# Reading a minibinder interface on a cyclophilin-like domain

A tryptophan, presented on a strand among other aromatic side chains, is the landmark of this binding site. Glutamates lie nearby, and a loop offers an isoleucine and prolines. The target is an archaeal cyclophilin TM1367-like domain-containing protein, and its partner is a helical minibinder of 63 residues. None of these binders has been made or assayed, so structures and binding effects alike are predictions.

Target sequence: MRIVILFESGISIECELNEKENPKTIEALLNSLPFESRVNLWGKEIYFAVPFSAEIENPKEIVEIGDIAYWPEEPSLCLFFGPTPISPSPDIIKPYSPVNVIGKIISDLKILEKIKEGEKVRVMLK

Starting binder: QYFTIPELEEILAEMAEYYAKYAGFEALVDAGEALLAKQNVTGVQRYDLIQKMAEKYHEVKAQ

The landmark is target Trp42. From helix 3, binder Tyr47 and Gln51 lie against it, while Arg46 reaches target Tyr96. From helix 2, binder Phe25 and Val29 meet the loop around target Ile86. Each candidate is compared with the baseline, the best design so far, and swaps always refer to the binder.

## Helix 3 at the aromatic cluster

R46K is predicted to diminish binding sharply. Binder Arg46 hydrogen-bonds to target Tyr96, and with lysine the binder cannot be placed reliably. In this setting, the shorter side chain may be unable to supply that bond. Arginine stays.

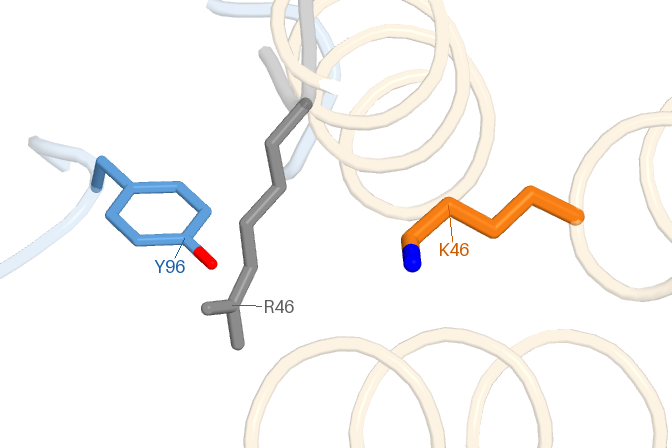
R46K, laid onto the earlier design's pose near target Tyr96, with the old side chain gray, the new one orange and the target's residues blue. Only one of the repeated predictions is pictured each time, with dashes for its possible hydrogen bonds; the description keeps to bonds found in a majority of the models.

With Y47R, the candidate is predicted to bind worse. Binder Tyr47 rests against target Trp42, Trp71, Glu74 and Tyr96, with a hydrogen bond to Glu74 and a backbone hydrogen bond to Trp42. Arginine yields no trustworthy arrangement, perhaps because it replaces that packing poorly, and the baseline stands.

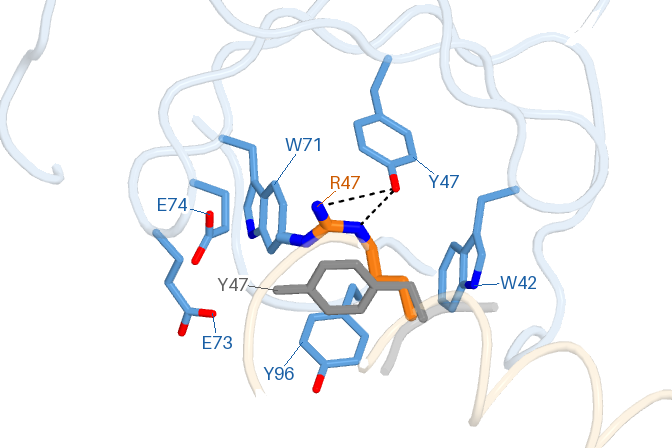
Y47R among target Trp42, Tyr47, Trp71, Glu73, Glu74 and Tyr96.

Y47K is predicted to boost binding greatly. Lysine keeps the backbone bond and the aromatic neighbors, gives up target Glu74, and gains contact with the target's own Tyr47 and a salt bridge to Glu45. A plausible reading is that its slender hydrocarbon stem fits between the rings and delivers a charge to the carboxylate. Since arginine is also positive, shape seems to matter too.

Elsewhere, binder Arg46 trades its hydrogen bond to target Tyr96 for a salt bridge to Glu73, and binder Glu26 and Val44 pick up target Pro88 and Tyr47, respectively. Binder Gln51 loses its bond to the target Gly43 backbone, and binder Ala54 eases off target Pro85. This candidate becomes the baseline.

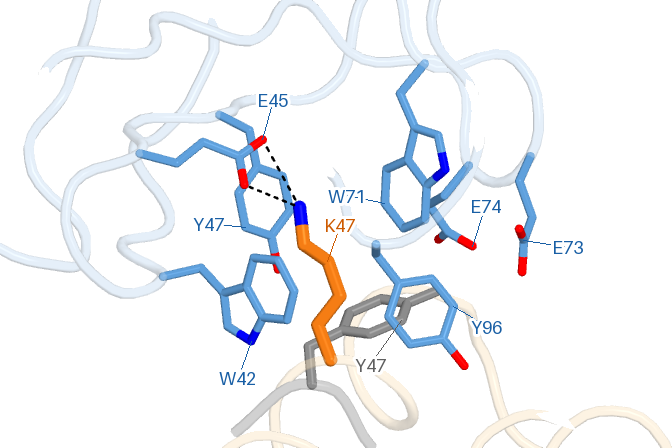
Y47K with target Trp42, Glu45, Tyr47, Trp71, Glu73, Glu74 and Tyr96.

K47H is predicted to be very harmful. Histidine retains the backbone bond and touches the same rings, but the salt bridge to target Glu45 disappears. Short and mostly neutral, it is a poor stand-in for lysine's charged tip. Binder Ile50 moves from target Tyr96 to Trp42, and binder Arg46 and Gln51 regain their earlier hydrogen bonds, apparently without making up the loss.

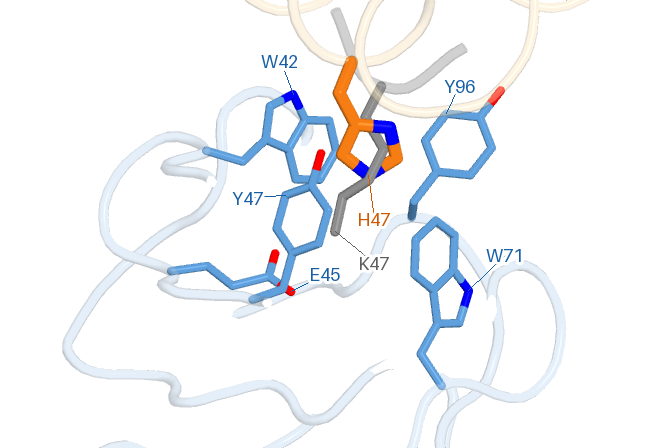
K47H beside target Trp42, Glu45, Tyr47, Trp71 and Tyr96.

## The loops around the cluster

The R46A candidate is predicted to bind far worse. In the baseline, binder Arg46 lies along target Glu73 and Tyr96 and pairs with the glutamate's charge. A methyl group has neither the reach nor the charge for this, which may explain why no dependable pose emerges.

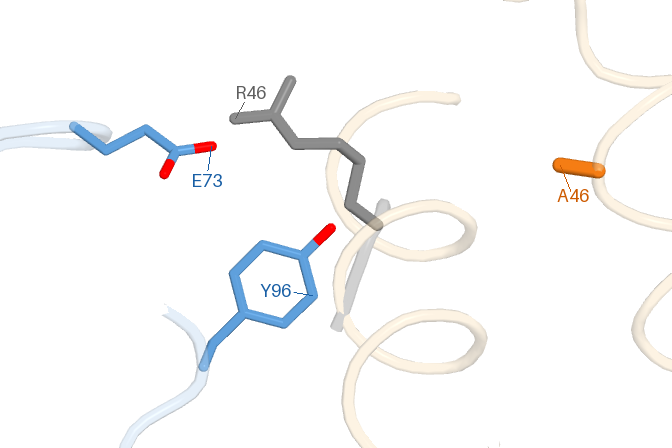
R46A, laid onto the earlier design's pose, with target Glu73 and Tyr96.

On helix 2, F25V is predicted to diminish binding severely. Binder Phe25 covers target Ile86 and Pro88, a nonpolar surface well suited to a broad ring. With valine the binder's placement is uncertain; the smaller side chain probably cannot span that patch.

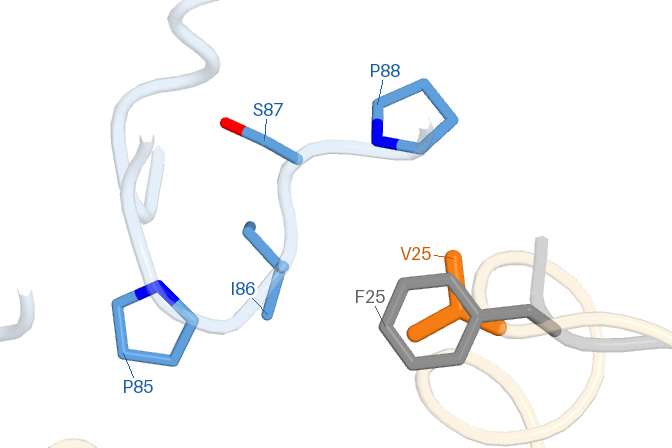
F25V at target Pro85, Ile86, Ser87 and Pro88.

R46K, now made alongside Lys47, is predicted to be helpful. Like arginine, lysine forms a salt bridge with target Glu73 and leans on Tyr96, so the contacts do not explain its advantage. They do suggest why the same swap fares differently here: position 46 now pairs with a charge, which lysine can readily do, whereas earlier it hydrogen-bonds to the tyrosine. A swap's value depends on its neighbors. Lys46 is carried forward.

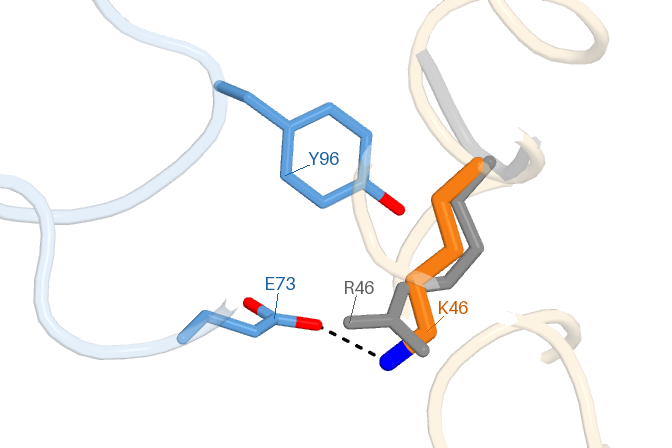
R46K next to target Glu73 and Tyr96.

## Helix 2 beside target Tyr96

L36F is predicted to be harmful. Both leucine and phenylalanine only graze target Tyr96, so the ring adds little locally. Binder Glu33 and Gln51 gain hydrogen bonds, but binder Phe25, Val44 and Ile50 lose their respective contacts with target Pro88, Tyr47 and Tyr96. The extra bulk may disturb how the helices sit, and leucine stays.

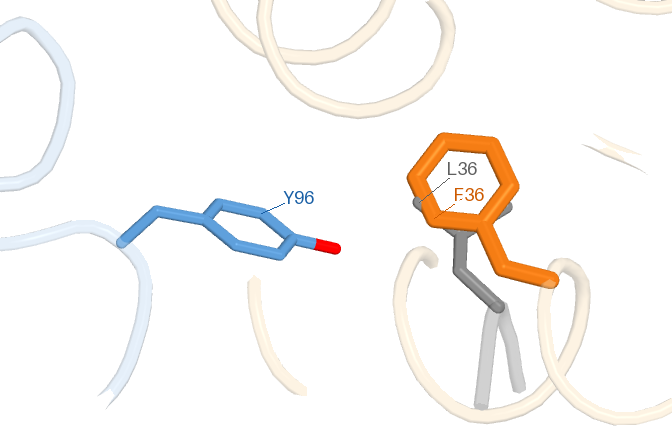
L36F near target Tyr96.

With E33I, the design is predicted to bind better. Either side chain lies against target Tyr96, so the partner is unchanged. Isoleucine probably offers the ring a better nonpolar surface, and it removes a negative charge facing a site that already carries glutamates. Ile33 joins the baseline.

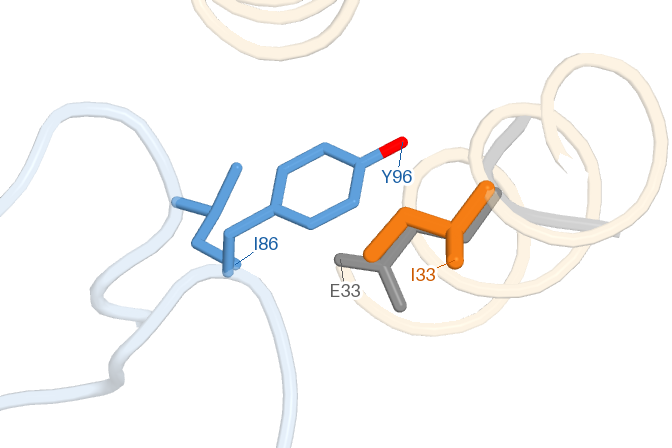
E33I with target Ile86 and Tyr96.

## The glutamates facing helix 3

K46L is predicted to diminish binding greatly. Leucine still touches target Tyr96 but cannot pair with Glu73. The binder shifts: its Gln51 gains hydrogen bonds to the backbone of target Leu41 and Gly43, while its Phe25 and Glu26 come away from the loop bearing Ile86 and Pro88. The charge at position 46 may therefore help orient the whole binder.

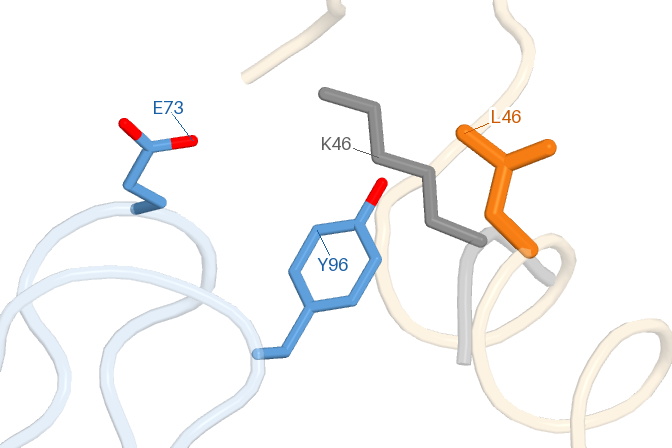
K46L beside target Glu73 and Tyr96.

The K47F candidate is predicted to bind much worse. Phenylalanine keeps the backbone bond and the aromatic partners but forfeits the salt bridge to target Glu45. Binder Val44 also loses target Tyr47 and Glu74, and binder Gln51 loses Trp42. Tyrosine, histidine and phenylalanine all trail lysine, suggesting that reaching the carboxylate counts for more than adding a ring to an aromatic pocket.

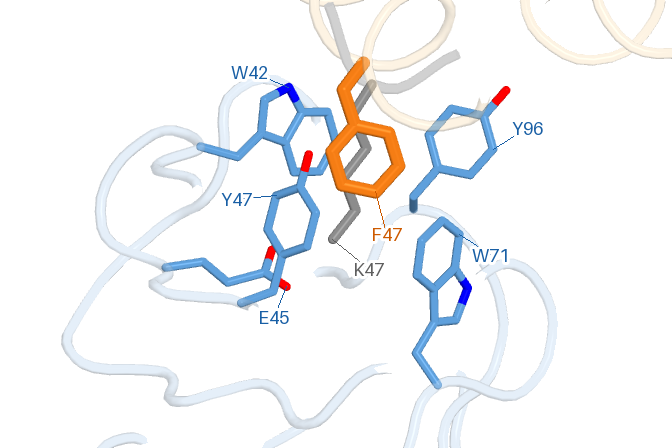
K47F among target Trp42, Glu45, Tyr47, Trp71 and Tyr96.

V44T is predicted to be harmless, with no clear gain. Binder Val44 nestles against target Tyr47 and Glu74, whereas the similarly sized threonine hydrogen-bonds to both. Those bonds may only repay the cost of taking polar groups out of water. The baseline keeps valine.

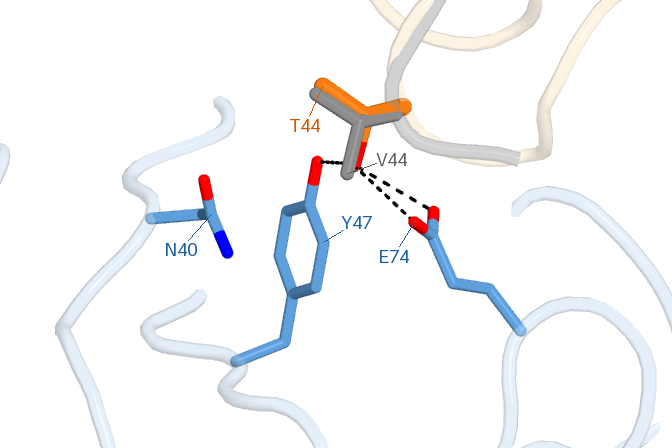
V44T with target Asn40, Tyr47 and Glu74.

V44W is predicted to leave binding about the same. Tryptophan keeps valine's partners and extends to target Ala49. There seems to be room for a large side chain here, but the added contact brings no evident benefit, and the swap is not retained.

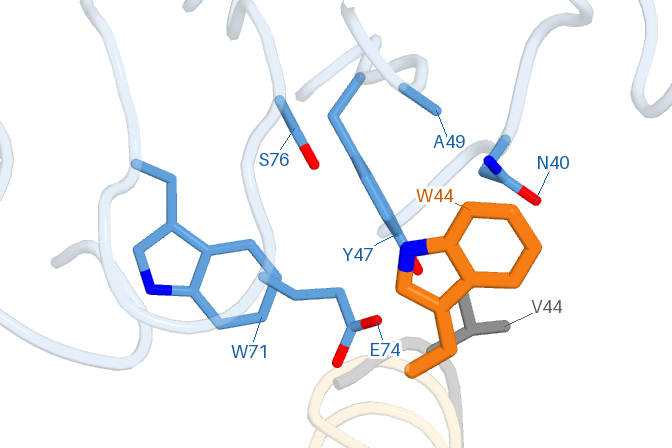
V44W amid target Asn40, Tyr47, Ala49, Trp71, Glu74 and Ser76.

## Along the rim of the site

The A54V candidate is predicted to bind about as well as the baseline. Binder Ala54 just brushes target Pro85, and valine makes similarly faint contact with Pro85 and Ile86. Neither seems to bury enough surface to matter, so alanine remains.

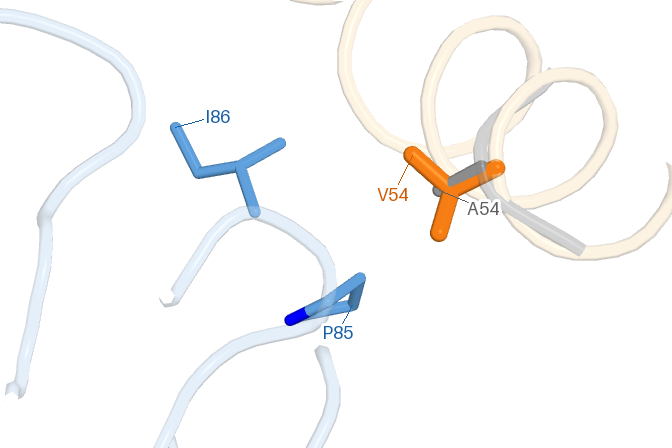
A54V near target Pro85 and Ile86.

V29W is predicted to be strongly harmful. Tryptophan preserves valine's contact with target Ile86 and reaches Lys94, but binder Phe25 loses its hold on target Pro88. Positions 25 and 29 lie about a helical turn apart, so the large indole may crowd its neighbor or lift the helix from the loop.

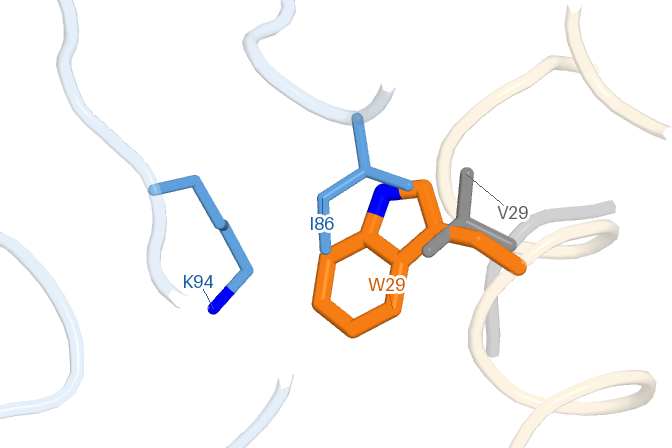
V29W beside target Ile86 and Lys94.

L36V is predicted to be neutral for binding. Valine, like leucine, only skims target Tyr96. This marginal position appears to tolerate a smaller aliphatic side chain more readily than a bulky ring. The baseline is unchanged.

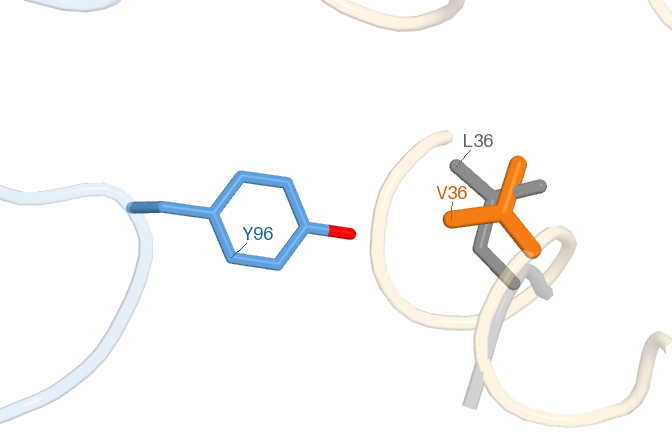
L36V with target Tyr96.

## The interface as a whole

The best design carries E33I+R46K+Y47K and is predicted to bind far better than the start, with a confidently modelled interface.

Final binder: QYFTIPELEEILAEMAEYYAKYAGFEALVDAGIALLAKQNVTGVQKKDLIQKMAEKYHEVKAQ

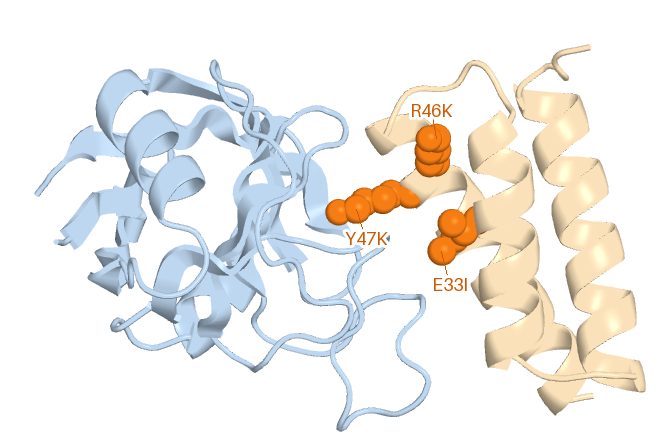
The whole final complex, with the target pale blue, the binder pale orange and the side chains that differ from the start as orange spheres.

The predictions favor neighboring lysines on binder helix 3. Lys47 lies among target Trp42, Tyr47, Trp71 and Tyr96 and pairs with Glu45. Once it is present, lysine is also preferred at position 46, pairing with target Glu73. Binder Ile50 and Gln51 add packing, though no swap tests them directly.

On helix 2, the predictions favor nonpolar side chains of the proper size: a broad Phe25 over target Ile86 and Pro88, a compact Val29 against Ile86, and Ile33 against Tyr96. Binder positions 44 and 54 tolerate the alternatives tried, and position 36 accepts valine. The choices to avoid, by these predictions, are rings or arginine at 47, uncharged side chains at 46, a small one at 25, and bulky aromatics at 29 or 36.